User: The target is the archaeal CRISPR-associated protein Csx3: MLSFKTRELDDFVLVHFEITSPIEPSILKSLKPPEVNPKKGVVLSGRGPVWLYGFLAHYYHPTAWVATYDPRLGAVVVQSHVPGVAPGDVFEINLEEVLV

The starting nanobody, numbered sequentially along its chain, is: QVQLQESGGGLVQPGGSLRLSCAASGFTLGDYGMSWVRQAPGEGREWVSYIRAKDGSTYYADSVKGRFTIARDNVKNTLYLLMDSLKSDDTAVYYCARLVAGPRTGPKIFSYAVWGQGTQVTVSS

Co-folded model of the target and the binder:
């Protein structure tokens, strides 16, 4: 099963997903990710397949910017519509503190 | 209990210097990114300086570069802001804040979990 948690912070919304049992790509046909404040950036986090990350990044493309969380690096910006935030920018998040 | 307490503010003449302190209790200051943020009368909060937890790298707003220095003392569990060449535009309440998110490269993206109560700095002749 696939579930989402969201946390709204000052400049972004964390969209965290959890996968508790195997998922098939066919779930994308009916998947409705959480709605978020489109004026903020989005950080995607969770352990899951590359095709889910691709889908989610595309789904959130209208938001200010999109980043993916890498445990080694932090949140890596992959897309941006706003000046001052560019793909390849990295910032740190204490995920455990955010997700409490 | 997690707390931040600022001190060291006051009245100073233009061109003067001050050192602000932020005593942390309930957590180890060196484990977290920390910022100084100021708020001038009638204005929103403005980020001033940031020190990164992992490597101690320091970052400054353009308005204070070359004049302000952020530092920390992990033995005393205290954050500092050393302010030189003060200008009237530096008049504000100065807060220290503990980050939950902060920049590594590129933009100044900040989120804070804990705030101090602030200390007033007034630069006036």
């Amino acid at each position: 099963m696939l579930s989402f948690k969201t946390r709204e912070l000052d400049d972004f919304v964390l969209v965290h997903f959890e996968i508790t049992s195997p998922i098939e790509p066919s779930i994308l046909k009916s998947l409705k990710p959480p709605e978020v404040n489109p004026k903020k950036g989005v950080v995607l986090s969770g352990r899951g397949p590359v095709w889910l990350y691709g889908f989610l990044a595309h789904y959130y493309h209208p938001t200010a910017w999109v980043a993916t969380y890498d445990p080694r690096l932090g949140a890596v910006v992959v897309q941006s519509h706003v000046p001052g935030v560019a793909p390849g920018d990295v910032f740190e998040i204490n995920l455990e503190e955010v997700l409490v | 209990q997690v707390q931040l307490q600022e001190s060291g503010g006051g009245l100073v003449q233009p061109g003067g210097s001050l050192r602000l302190s932020c005593a942390a209790s309930g957590f180890t200051l060196g484990d977290y990114g920390m910022s100084w943020v100021r708020q001038a009368p009638g204005e929103g909060r403005e980020w001033v300086s940031y020190i990164r937890a992992k490597d101690g790298s320091t970052y400054y707003a353009d308005s204070v570069k070359g004049r302000f220095t952020i530092a920390r003392d992990n033995v005393k569990n205290t954050l500092y802001l050393l302010m030189d060449s003060l200008k009237s535009d530096d008049t504000a309440v100065y807060y220290c804040a503990r980050l939950v998110a902060g920049p590594r490269t590129g933009p100044k993206i900040f989120s804070y979990a804990v705030w101090g109560q602030g200390t007033q700095v007034t630069v006036s002749s």

All structures and binding effects here are computed, not observed.

The first candidate is P107→A in CDR3, made in a binder with no reliable pose to read contacts from. What consequence does it have for binding?

Reply: Predicted binding becomes much stronger, making this the working design. A107 rests against target V85 and D89, and its backbone hydrogen-bonds to D89. Removing proline frees a backbone NH and relaxes the loop, which may allow this fit.

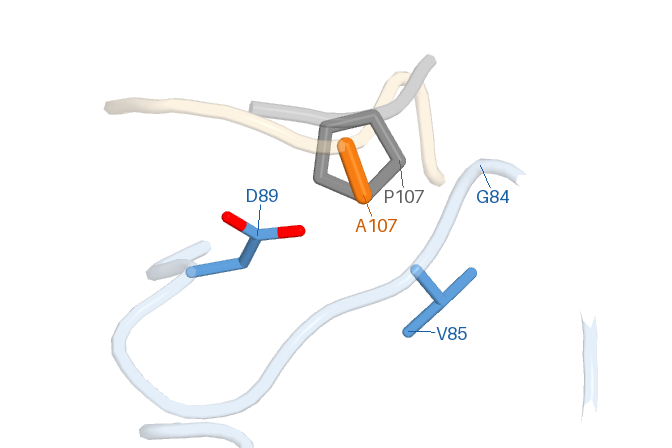
P107→A near target G84, V85 and D89, with the old side chain gray, the new one orange and target residues blue. Dashes in these pictures mark polar contacts in a single prediction; the text goes by what most predictions agree on, which may be fewer bonds.

User: Binder I109 touches target F12, W65, V85 and F91. Tell me whether I109→F affects binding.

Reply: It seems to: predicted binding weakens greatly, and no reliable pose emerges. A rigid ring is probably too bulky for this largely aromatic patch.

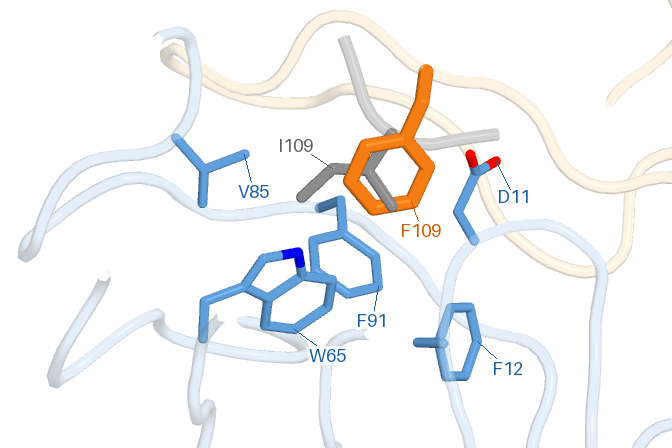
I109→F near target D11, F12, W65, V85 and F91.

User: Binder A101 touches target F12 and I93, and binder S111 touches target L9. Does A101→G + S111→T make it stick better?

Reply: No, predicted binding is far worse, with no trustworthy pose. Losing alanine's methyl or adding threonine's branch could be responsible; this pair cannot separate them.

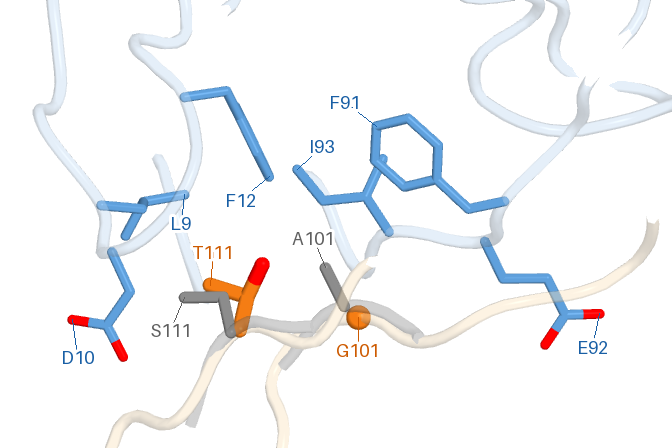
A101→G + S111→T near target L9, F12 and I93.

User: Evaluate the effect on affinity of I109→L, replacing the isoleucine that meets target F12, W65, V85 and F91.

Reply: Predicted affinity decreases. Leucine keeps target W65 and F91 and reaches D11, but loses F12 and V85. Binder residues 110 to 112 also lose their contacts with target L9, D10 and D11, suggesting that different branching shifts the loop.

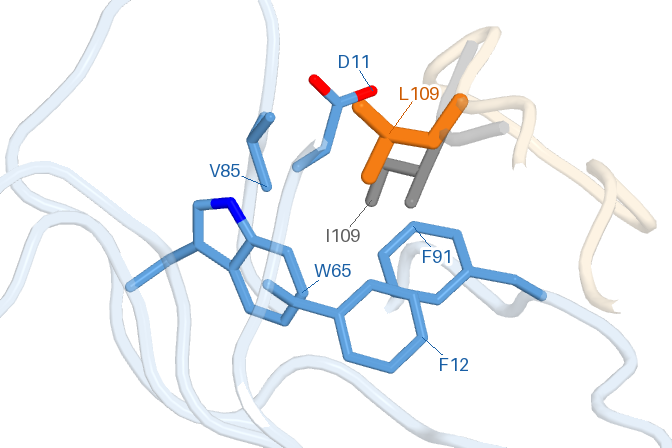
I109→L near target D11, F12, W65, V85 and F91.

User: Binder G102 pairs backbone to backbone with target E92. Say we engineer in G102→R. Gain, loss, or no real change?

Reply: A predicted loss. Arginine keeps the pairing and adds a salt bridge to E92, and contacts with target F91 and E97 appear elsewhere. However, binder F110 and Y112 lose their backbone hydrogen bonds to target D11 and D10, which may outweigh those additions.

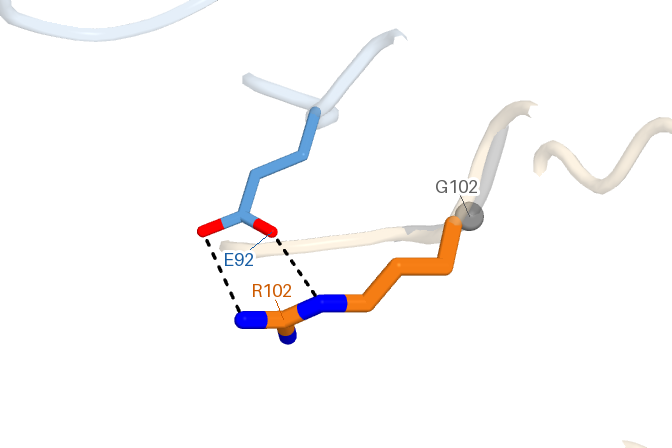
G102→R near target E92.

User: Binder R104 hydrogen-bonds to the target backbone at L73 and V90 and lies against V90 and E92. Binder A113 grazes target E97. What does R104→K + A113→S do to binding?

Reply: Modelled binding becomes stronger, and both mutations join the working design. Lysine preserves arginine's contacts, while serine adds a hydrogen bond to target E97. That bond is a plausible cause, though neither mutation is tested alone.

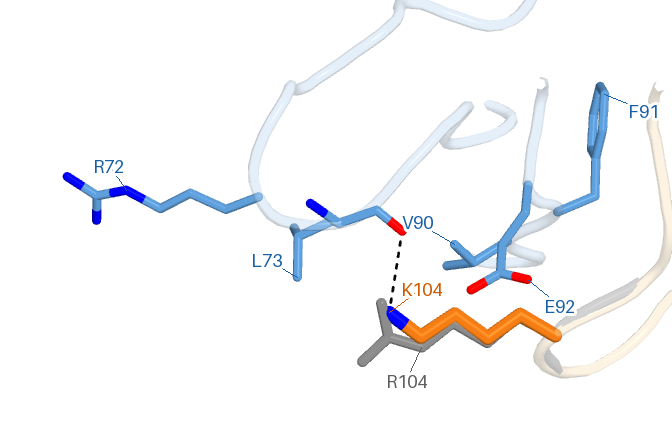
R104→K near target L73, V90 and E92.

User: Binder K54, in CDR2, makes no lasting target contact. Does K54→Y affect binding?

Reply: It doesn't appear to in the predictions, so K54 stays. Tyrosine also finds no steady partner, which probably explains the indifference.

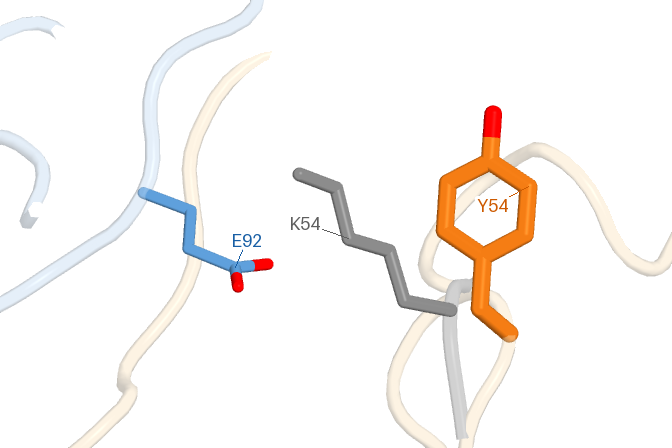
K54→Y with target E92.

User: Binder G102 pairs with the backbone of target E92, and binder I109 now touches target F12, W65 and F91. Does G102→I + I109→T improve binding?

Reply: No, computed binding is much worse, and the binder cannot be placed reliably. Isoleucine may strain the paired backbone while threonine reduces hydrophobic contact, but this candidate alone cannot apportion blame.

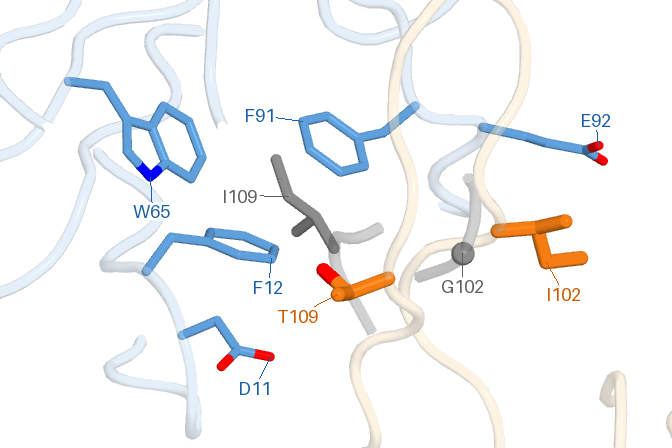
G102→I + I109→T near target F12, W65, F91 and E92.

User: Binder L99 only brushes target E97. Evaluate the effect of L99→A on affinity.

Reply: Predicted affinity increases, and A99 enters the working design. Alanine has no steady target contact, though binder S111 now meets target D10. A smaller side chain may let CDR3 settle better, but the contacts offer no clear explanation.

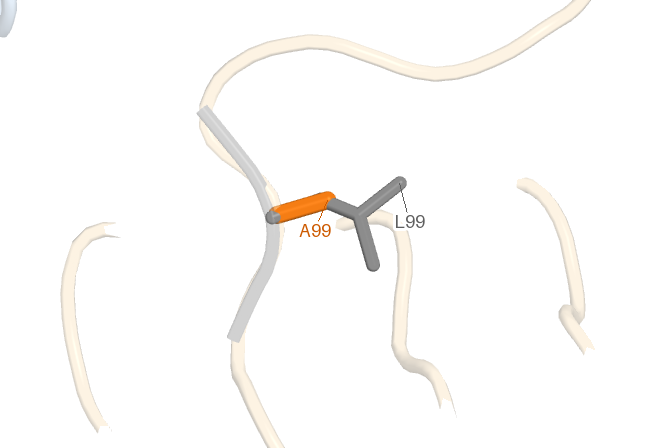
L99→A, with no target residue close enough to draw.

User: Binder A101 sits against target F12 and I93. With A101→P, is it gain, loss, or no real change?

Reply: A large predicted loss, leaving no dependable pose. Proline probably distorts a stretch whose neighbouring residues pair with the target's backbone.

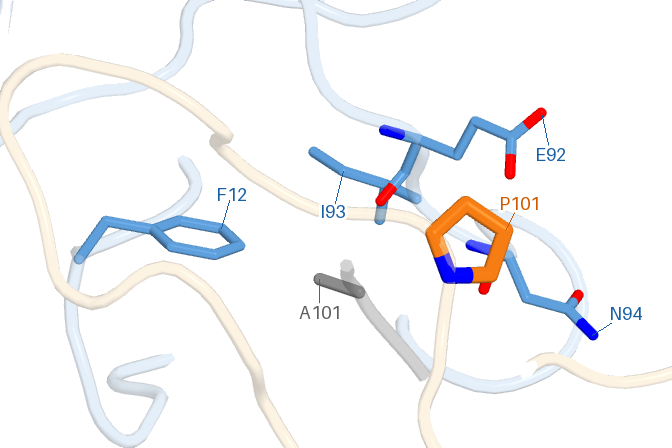
A101→P laid onto the earlier design's pose, near target F12, E92, I93 and N94.

User: What consequence does A101→Y have, at that same contact with target F12 and I93?

Reply: Predicted binding becomes much weaker. Tyrosine keeps both partners, reaches target L9 and hydrogen-bonds to D11. Yet binder V100 loses target E97 and V98, and binder I109 loses target F12. The large ring seems to displace other parts of the loop.

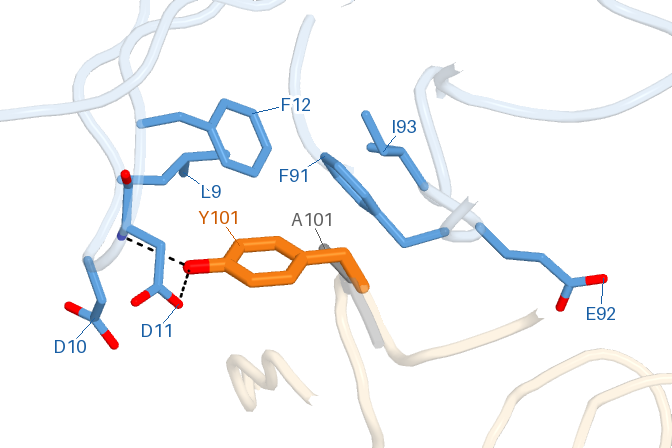
A101→Y near target L9, D11, F12 and I93.

User: Binder F110 hydrogen-bonds through its backbone to target D11. Tell me whether F110→N affects binding.

Reply: It seems to: modelled binding weakens. The backbone bond survives, but binder S111 loses target D10, even as binder Y50 and R52 gain contacts with target E92. Phenylalanine may help by supporting the loop's shape.

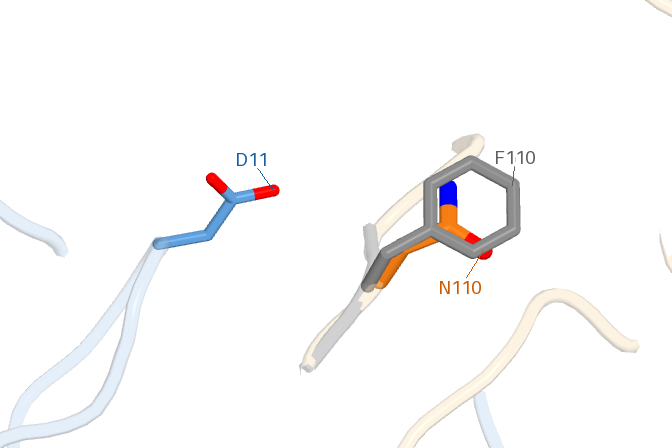
F110→N near target D11.

User: Binder R52, in CDR2, forms a salt bridge with target E92. Does R52→H make it stick better?

Reply: No, it makes predicted binding worse. Histidine touches E92 and hydrogen-bonds to it, but is mostly neutral and probably cannot replace the charge pairing.

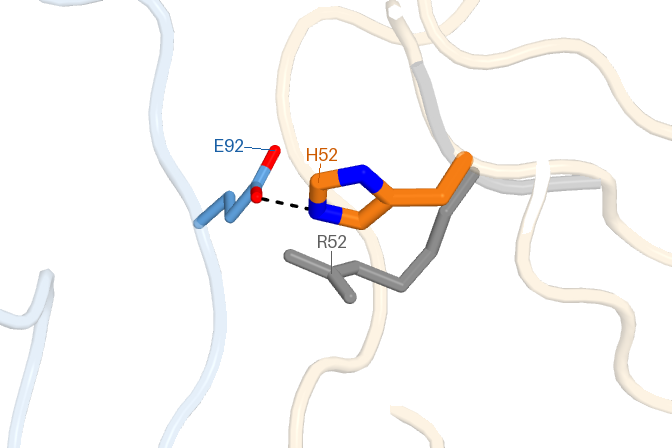
R52→H near target E92.

User: Evaluate R52→S, replacing the same salt-bridge partner of target E92.

Reply: Computed affinity decreases. Serine and binder Y50 both hydrogen-bond to E92, yet the salt bridge is gone. As with histidine, the missing positive charge is the likely cost.

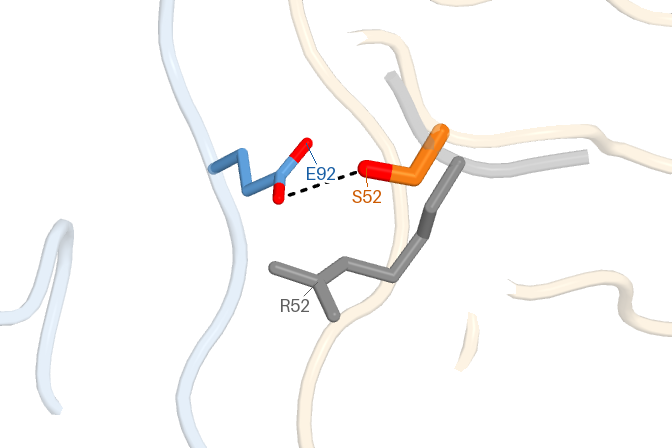
R52→S near target E92.

User: Binder K104 hydrogen-bonds to the target backbone at L73 and V90 and lies along V90 and E92. Say we introduce K104→F. Gain, loss, or no real change?

Reply: Loss, by prediction. The V90 interactions persist and binder I109 gains target V85, but the L73 bond and E92 contact disappear. Phenylalanine's side chain cannot donate a hydrogen bond, which probably matters here.

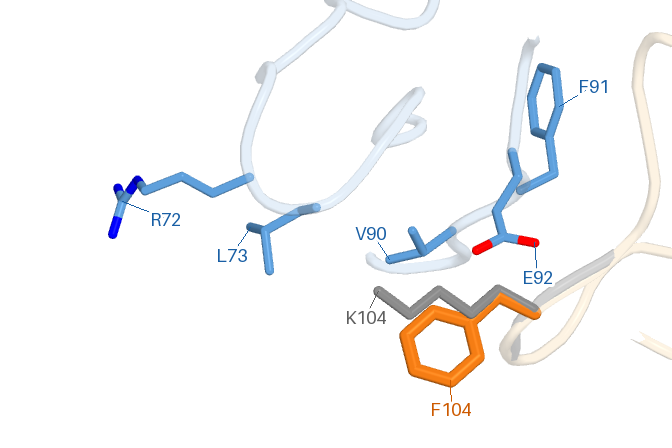
K104→F near target L73, V90 and E92.

User: Binder R98 makes a salt bridge with target E97. What consequence does R98→T have?

Reply: Binding is expected to become weaker. Threonine makes no lasting target contact, presumably being too short and lacking the charge. A new contact between binder I109 and target V85 does not appear to compensate.

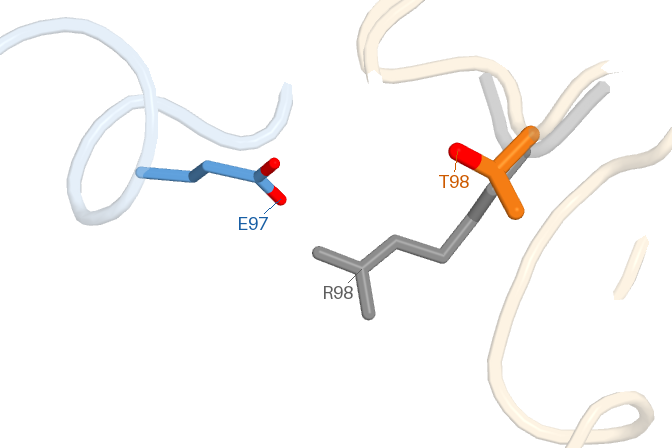
R98→T near target E97.

User: Tell me whether I109→T alone affects binding, where isoleucine meets target F12, W65 and F91.

Reply: It seems to: predicted binding weakens. Threonine retains those partners and adds target D11, but a smaller, polar side chain probably suits the aromatic patch less well. The loss is milder than with G102→I + I109→T, hinting that G102→I does its own damage, although the working design now also carries A99.

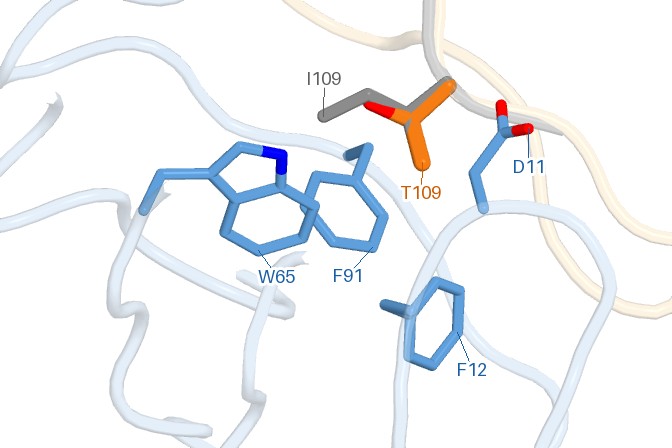
I109→T near target D11, F12, W65 and F91.

User: Which design comes out best, and what does this target want from a binder?

Reply: The best carries L99→A + R104→K + P107→A + A113→S, with a confidently modelled interface and far better predicted binding than the start. Its sequence is: QVQLQESGGGLVQPGGSLRLSCAASGFTLGDYGMSWVRQAPGEGREWVSYIRAKDGSTYYADSVKGRFTIARDNVKNTLYLLMDSLKSDDTAVYYCARAVAGPKTGAKIFSYSVWGQGTQVTVSS

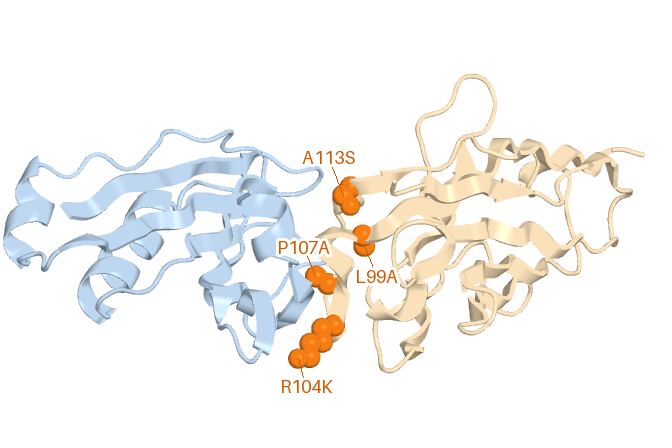
The final complex, with the target pale blue, the binder pale orange and side chains that differ from the start as orange spheres.

The predictions favor a CDR3 that runs along the target's strand. Binder V100, G102, K104 and T105 pair with the target backbone at N94, E92 and V90, while the backbones of binder F110 and Y112 bond to target D11 and D10. Small residues appear to support this shape: alanine at binder positions 99, 101 and 107, and glycine at 102. The target's F12, W65 and F91 patch prefers isoleucine at binder position 109 over every alternative tried, and phenylalanine beats asparagine at 110.

Around this core, the predictions favor binder arginines at 52 and 98, facing target E92 and E97. They also favor a long hydrogen-bond donor at binder position 104 for target L73, and possibly serine at 113 for target E97.

They argue against proline at binder positions 101 and 107, bulk at 101, 102 and 109, and giving up either arginine's salt bridge. Extra contacts seem a poor trade when they dislodge those already holding the loop.